# Mutating a minibinder against a bacterial SCP-2 protein

The target was a bacterial SCP-2 sterol transfer family protein.

Target sequence: MSLKLFSEPWIKKLQQLWNEDPKMLKNLQKIDFYSYIGYGLKGEEHPRAFIYVDNGKVVEASEWDGEALNWDLRADRGSWENWLKEGFGLAHLGKAVTTGELVFVSGDYRQMVRNVRLSLPFLRHFELMAKIKTDYNV

Starting binder: MKKVSDKDIDELEDLFEKFLEKFEDDDSIEERINFVLEKFFKSQGSLRKNKKLFRILKKYIEEGDFEGVEKFLEEFL

A model of the two together, with the target as the first chain:
């Protein structure tokens, strides 16, 4: 069963996969990572979904409904589809942030790319998203 | 001169993860990896254009010779 990208069932599936992944938790708990992260499409006024991360674990995941965000990540529908189907590694991140293919409406990407305890989980959570059977027609 | 492929760069990600697991109690390894990441994001255009330079960097990282990595990056980037 395919889930619409950034829908409530989709983002709750990411929460499940994240919280079951020892590598995600190990890196983020080492730095006591706390954040509200939003996801969405370029050109839209608001993100579509968010997660609340407390001590590296996703403790809330839902459609966005006014929550303040530390990070607000936007890309075109096609970019999300390509990254999740083909892979999103260090090379892709390097290109995406310099070309603006991945837009940070909130959050300074330089803080993430300079800290391996953030950059490896950042790449990995795209890998977790890729495990979700996704309908990109959104 | 041949260009560095996306796969070549993504292999650095795997190496960093392996070093963090192997040396999980050594904060100096984390700091050294962070230095490489900083140089990568500041100079990736130059690194991508020079596969010979990238191979030398990767070899130092594979061997765990982070002193060699730092000297190399200071001299060539």
């Amino acid at each position: 069963m395919s889930l619409k990208l950034f829908s409530e069932p989709w983002i709750k599936k990411l929460q499940q996969l994240w919280n079951e992944d020892p590598k995600m938790l190990k890196n983020l708990q080492k730095i006591d990572f706390y954040s509200y992260i939003g996801y969405g499409l370029k050109g839209e006024e608001h993100p579509r979904a968010f997660i609340y991360v407390d001590n590296g674990k996703v403790v809330e995941a839902s459609e966005w409904d006014g929550e303040a965000l530390n990070w607000d990540l936007r890309a075109d529908r096609g970019s999300w589809e390509n990254w999740l189907k083909e892979g999103f590694g260090l090379a892709h991140l390097g290109k995406a942030v310099t070309t603006g293919e991945l837009v940070f409406v909130s959050g300074d990407y330089r803080q993430m790319v300079r800290n391996v305890r953030l950059s490896l989980p950042f790449l990995r959570h795209f890998e977790l998203m890729a495990k979700i059977k996704t309908d990109y027609n959104v | 001169m041949k260009k560095v492929s996306d796969k070549d760069i993504d292999e650095l990600e795997d190496l960093f993860e392996k070093f963090l697991e192997k040396f999980e109690d050594d904060d100096s390894i984390e700091e050294r990896i962070n230095f490489v990441l900083e140089k990568f994001f500041k100079s990736q255009g130059s690194l991508r254009k020079n596969k010979k330079l990238f191979r030398i960097l990767k070899k130092y990282i594979e061997e765990g010779d982070f002193e060699g990595v730092e000297k190399f990056l200071e001299e060539f980037l």

All structures and binding effects described here were computed, not measured.

## Round 1: I9F

Binder Ile9, in the first helix, rested against target Leu90 and Ala91. Introducing I9F lowered the predicted affinity. Phe9 reached only Ala91, and binder Asp10 lost its hydrogen bonds to the backbone of both residues, suggesting that the ring crowded this spot.

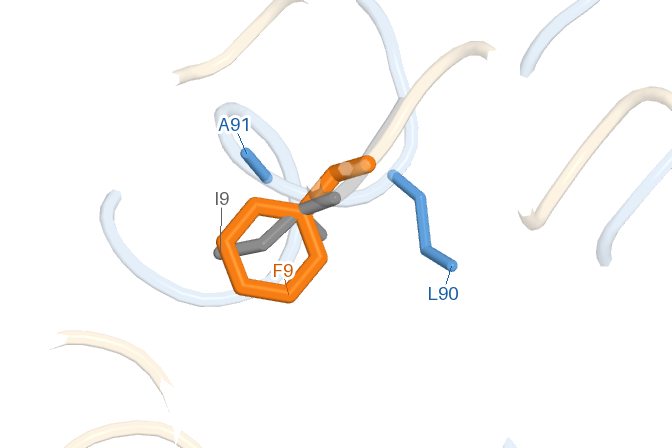
I9F beside target Leu90 and Ala91, with the old side chain gray, the new one orange and target residues blue. The close-ups each come from a single predicted structure, whose polar contacts are dashed; the text goes by what most predictions agree on, which may be fewer bonds.

## Round 2: E13A

Binder Glu13 hydrogen-bonded to the backbone of target Leu90 and touched Leu123. The prediction for E13A was better binding, and it became the parent sequence. Ala13 only grazed target Leu90, Leu120 and Leu123. Holding a charge among these leucines may have cost more than the hydrogen bond repaid.

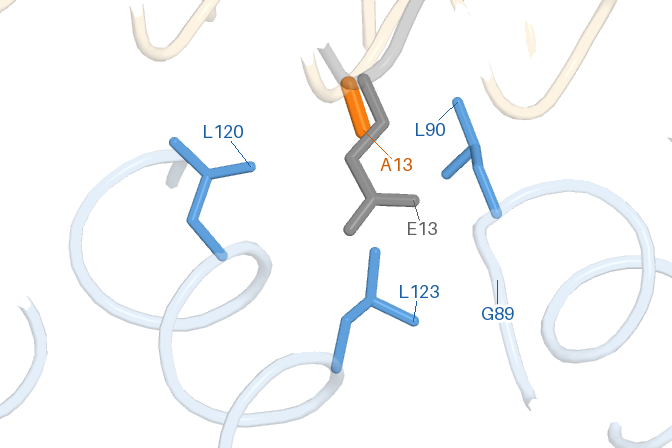
E13A with target Gly89, Leu90, Leu120 and Leu123.

## Round 3: D10Y/A13L/N34L

Binder Asp10 and second-helix Asn34 hydrogen-bonded to the target backbone, at Leu90/Ala91 and Val116 respectively, while Ala13 skimmed the leucines. With D10Y/A13L/N34L, the parent sequence remained by far the better predicted binder. No reliable pose emerged, so the cause was unclear, though two side chains that had bonded to the backbone were gone.

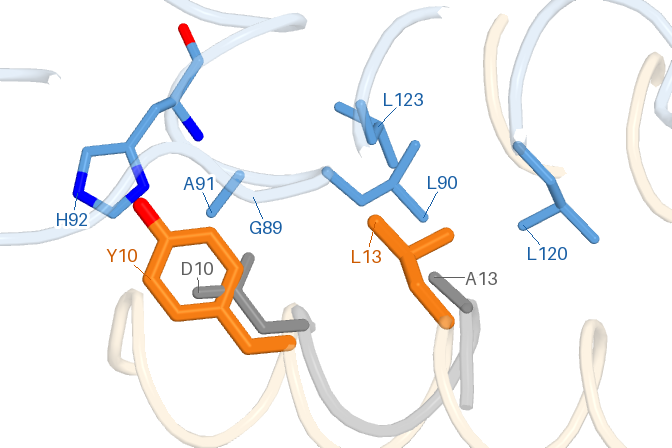
D10Y and A13L laid onto the earlier pose, near target Gly89 to His92, Leu120 and Leu123.

## Round 4: L12A/E21N/R48Q

Binder Leu12 and Glu21 brushed target Leu90 and Lys23, respectively. Binder Arg48 hydrogen-bonded to the backbone of target Ala91 and lay against Lys95. Together, the mutations gave a much weaker computed affinity. The binder shifted, Ala12 and Gln48 made no lasting contact, and Asn21 grazed target Leu120. Losing the arginine's hold may have contributed.

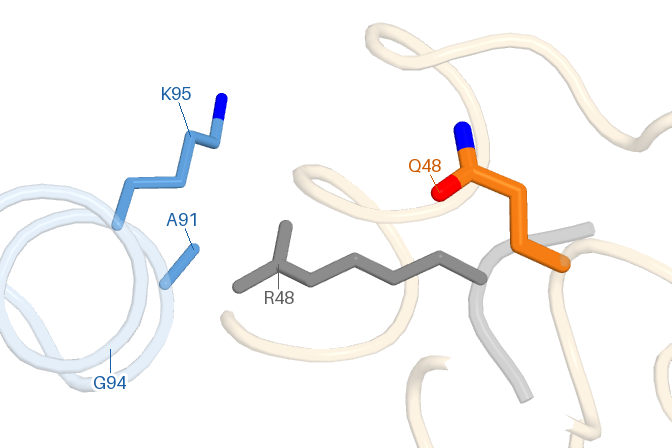
R48Q with target Ala91, Gly94 and Lys95.

## Round 5: R48I

R48I replaced that same binder arginine alone, removing a positive charge near target Lys95. The predicted verdict was worse binding. Ile48 made no stable contact, and binder Gln44 lost its hydrogen bond to target Gly94. In this pose, the arginine's contacts apparently outweighed the repulsion.

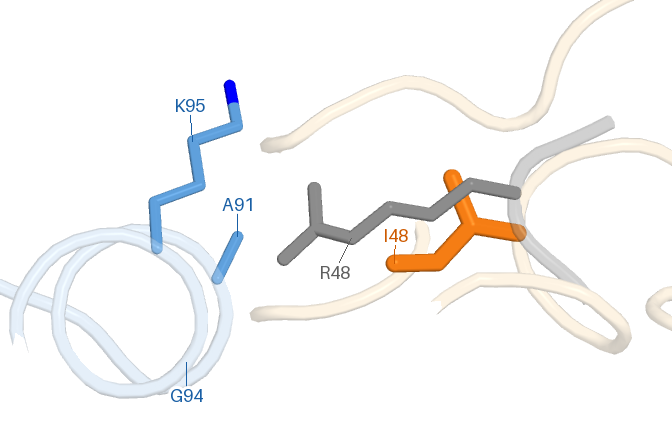
R48I with target Ala91, Gly94 and Lys95.

## Round 6: E17P/E38R/F41M

Binder Glu17 touched target Lys23 and Leu120, Glu38 brushed Arg114, and Phe41 nestled against Leu90, Leu93, Gly94 and Val113. With these replaced, the variant was expected to fall far behind the parent sequence. The pose moved, Met41 kept only Leu90, and Arg38 faced the like-charged Arg114. Pro17 touched target Leu90 and Leu123, but proline tends to disrupt helices. Any of the three could have hurt.

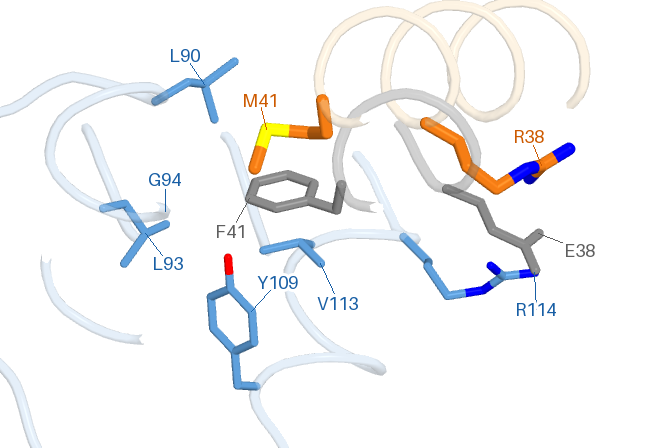
F41M and E38R with target Leu90, Leu93, Gly94, Tyr109, Val113 and Arg114.

## Round 7: E24V/I33L/S46K

Binder Glu24 formed a salt bridge with target Lys26, Ile33 touched Val116, and Ser46 had no regular partner. Introducing E24V/I33L/S46K improved the predicted affinity, and all three were carried forward.

The binder settled into a new pose. Val24 packed against target Val116 and Leu120, with a backbone hydrogen bond to Arg117, while Leu33 barely reached Val116 and Lys46 stayed unengaged. Binder Ala13 and Phe16 now met target Leu90. Better hydrophobic coverage was a plausible reason, though no mutation was tested alone.

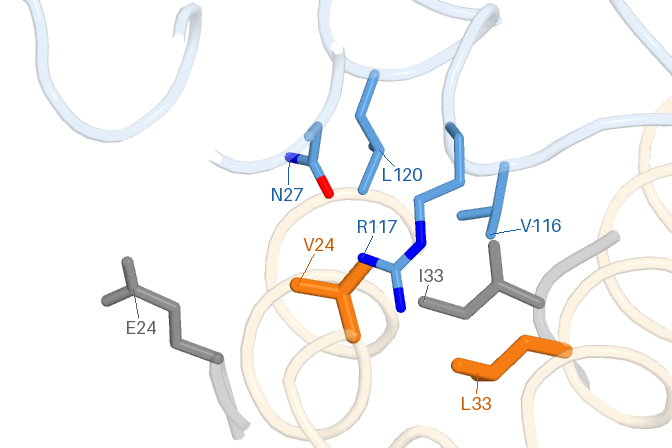
E24V and I33L, with the old binder laid onto the new pose, near target Asn27, Val116, Arg117 and Leu120.

## Round 8: D10S/N34Y

Binder Asp10 now touched target His92, while Asn34 lay against Arg114 and Asn115 and still bonded to the Val116 backbone. The call on D10S/N34Y was much weaker predicted binding. Ser10 made only glancing contact. Tyr34 hydrogen-bonded to target Asn115 instead, probably a poor substitute for the backbone bond.

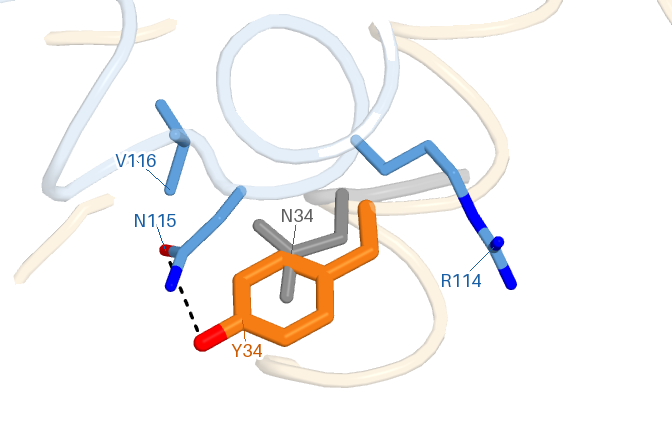
N34Y with target Arg114, Asn115 and Val116.

## Round 9: E38R/Q44S

Binder Glu38 touched target Arg114, and Gln44 touched Ala91. After E38R/Q44S, the parent sequence remained the stronger binder in the model. Arg38 still met Arg114, Ser44 lost contact, and binder Glu17 gave up a hydrogen bond to target Leu90. Charge repulsion, the shorter serine or both may have been responsible.

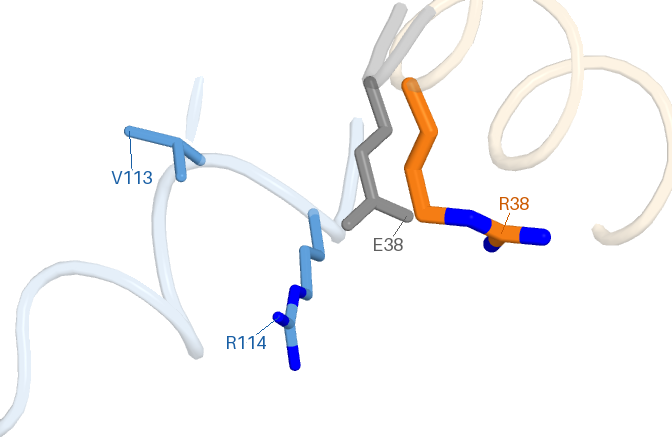
E38R with target Val113 and Arg114.

## Round 10: L20F

Binder Leu20 sat against target Leu120. Replacing it with phenylalanine sharply reduced the computed affinity. Phe20 touched both target Val116 and Leu120, but binder Phe16, Glu21 and Gln44 lost contacts. The ring probably gained its own contact by pushing other residues away.

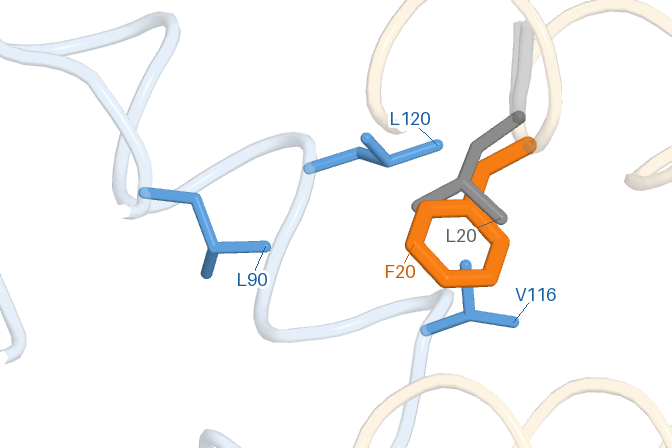
L20F with target Leu90, Val116 and Leu120.

## Round 11: A13N/E17R/R48V

Binder Ala13 touched target Leu90 and Ala91, Glu17 hydrogen-bonded to the Leu90 backbone, and Arg48 merely lay near Lys95. The prediction for this trio was weaker binding. Asn13 bonded to the target's Ala91 backbone, Arg17 paired with target Glu127, and Val48 found no partner. The new polar links apparently did not make up for the contacts lost at Leu90.

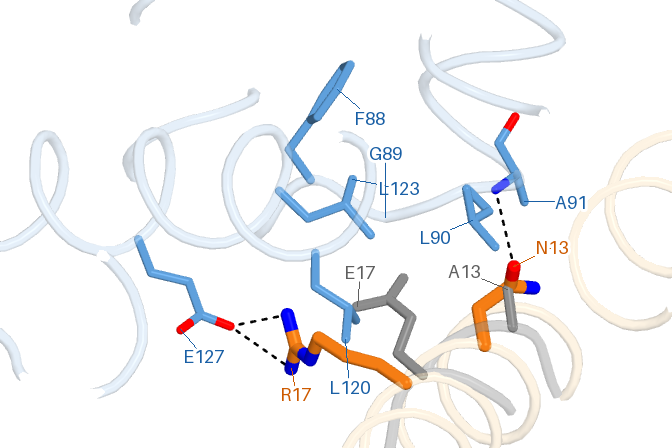
E17R and A13N with target Phe88 to Ala91, Leu120, Leu123 and Glu127.

## Round 12: F23L/I29T/E38Y

Binder Phe23 and loop residue Ile29 had no consistent target contact, while Glu38 touched target Arg114. With all three mutated, the variant was predicted to roughly match the parent sequence, which was retained. Leu23 and Thr29 remained unengaged. Tyr38 touched target Val113 and hydrogen-bonded to Arg114, suggesting that position 38 did not require a negative charge.

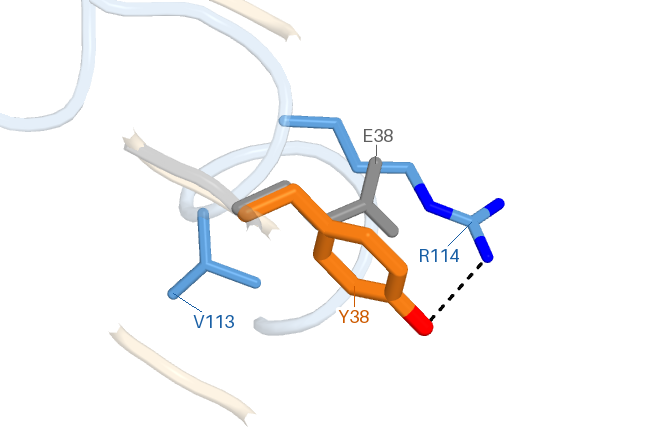
E38Y with target Val113 and Arg114.

## Round 13: N34G

Binder Asn34 lay along target Arg114 and Asn115, bonded to the Val116 backbone. Introducing N34G alone greatly weakened the predicted affinity. Gly34 only skimmed target Val113 and Arg114. Glycine can loosen a helix, but the poor showing of the Leu34 and Tyr34 variants also pointed to the asparagine's hydrogen bond.

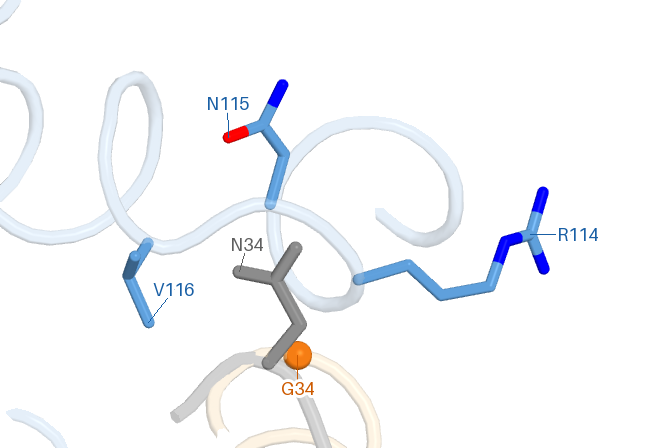
N34G with target Arg114, Asn115 and Val116.

## Round 14: D10L

Binder Asp10 rested on target His92. The computed verdict on D10L was little difference in binding, and it was not adopted. Leu10 kept the His92 contact, although a few contacts with target Leu90 and Ala91 lapsed. Having already lost its backbone bonds in this pose, the aspartate was apparently replaceable.

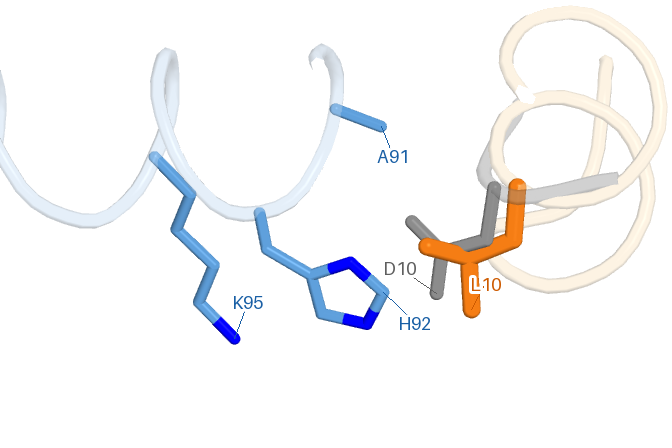
D10L with target Ala91, His92 and Lys95.

## Round 15: E30I/R48Y

Binder Glu30 formed a salt bridge with target Arg117, and Arg48 sat near the like-charged Lys95. With E30I/R48Y, the variant was predicted to outperform the parent sequence and replaced it.

Ile30 packed against target Val116 and Arg117, and binder Leu20 and Leu33 also closed onto Val116. Tyr48 only brushed Lys95. Tighter nonpolar packing or relief of repulsion could have explained the gain, since Arg48 no longer had the backbone bond it held in round 5.

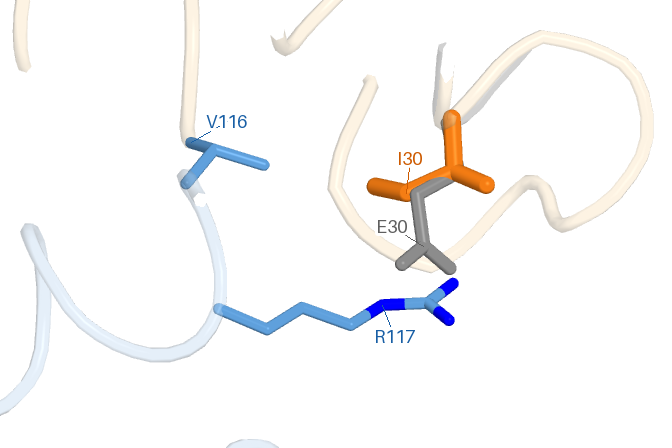
E30I with target Val116 and Arg117.

## Round 16: F16M/V24Q/Q44D

Binder Phe16 touched target Leu90, Val24 covered Val116 and Leu120, and Gln44 grazed Leu90, Ala91 and Gly94. Together, these mutations gave a far weaker predicted affinity and were discarded. Met16 and Asp44 had no lasting contacts, and Gln24 turned to target Lys26 while keeping the backbone bond to Arg117. Uncovering both hydrophobic patches was a likely cause.

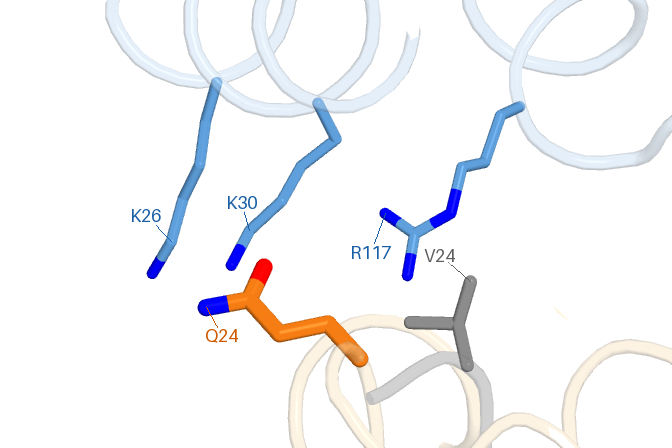
V24Q, with the old binder laid onto the new pose, near target Lys26, Lys30 and Arg117.

## What the target wants from a binder

The best design came from round 15 and carried E13A/E24V/E30I/I33L/S46K/R48Y. It was predicted to bind far better than the starting design, with a confidently modelled interface.

Final binder: MKKVSDKDIDELADLFEKFLEKFVDDDSIIERLNFVLEKFFKSQGKLYKNKKLFRILKKYIEEGDFEGVEKFLEEFL

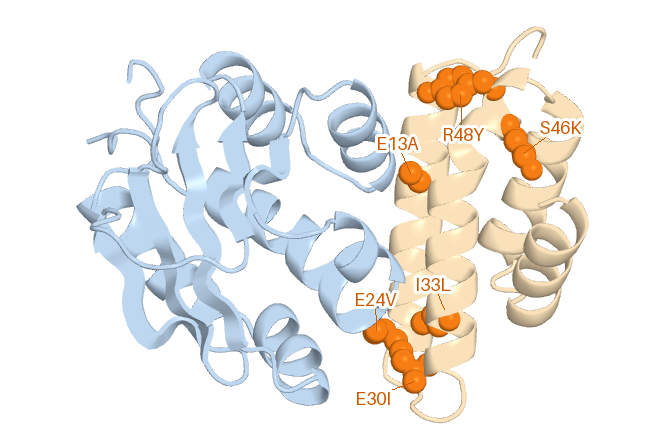
The final complex, with the target pale blue, the binder pale orange and the changed side chains as orange spheres.

The predictions favored covering two hydrophobic patches. Around target Leu90, the binder used a small Ala13 alongside Phe16, Leu37, Phe40 and Phe41, the last also reaching target Leu93, Gly94, Tyr109 and Val113. Around target Val116 and Leu120, they favored the aliphatic binder residues Leu20, Val24, Ile30 and Leu33, although the last three arrived in combined mutations.

They also favored keeping hydrogen bonds to the target backbone, most clearly from binder Asn34 to Val116 and, less certainly, from Glu17 to Leu90. Acidic binder residues at 10, 21, 25, 27 and 38 paired with the surrounding target lysines and arginines, but individual salt bridges could be given up, and positions 10 and 38 tolerated leucine and tyrosine, respectively.

The predictions argued against phenylalanine at binder positions 9 and 20, glutamate at 13 and replacing Asn34. On the weaker evidence of combined mutations, they also disfavored proline at 17, a polar side chain at 24, methionine at 41 and arginine at 38 facing target Arg114.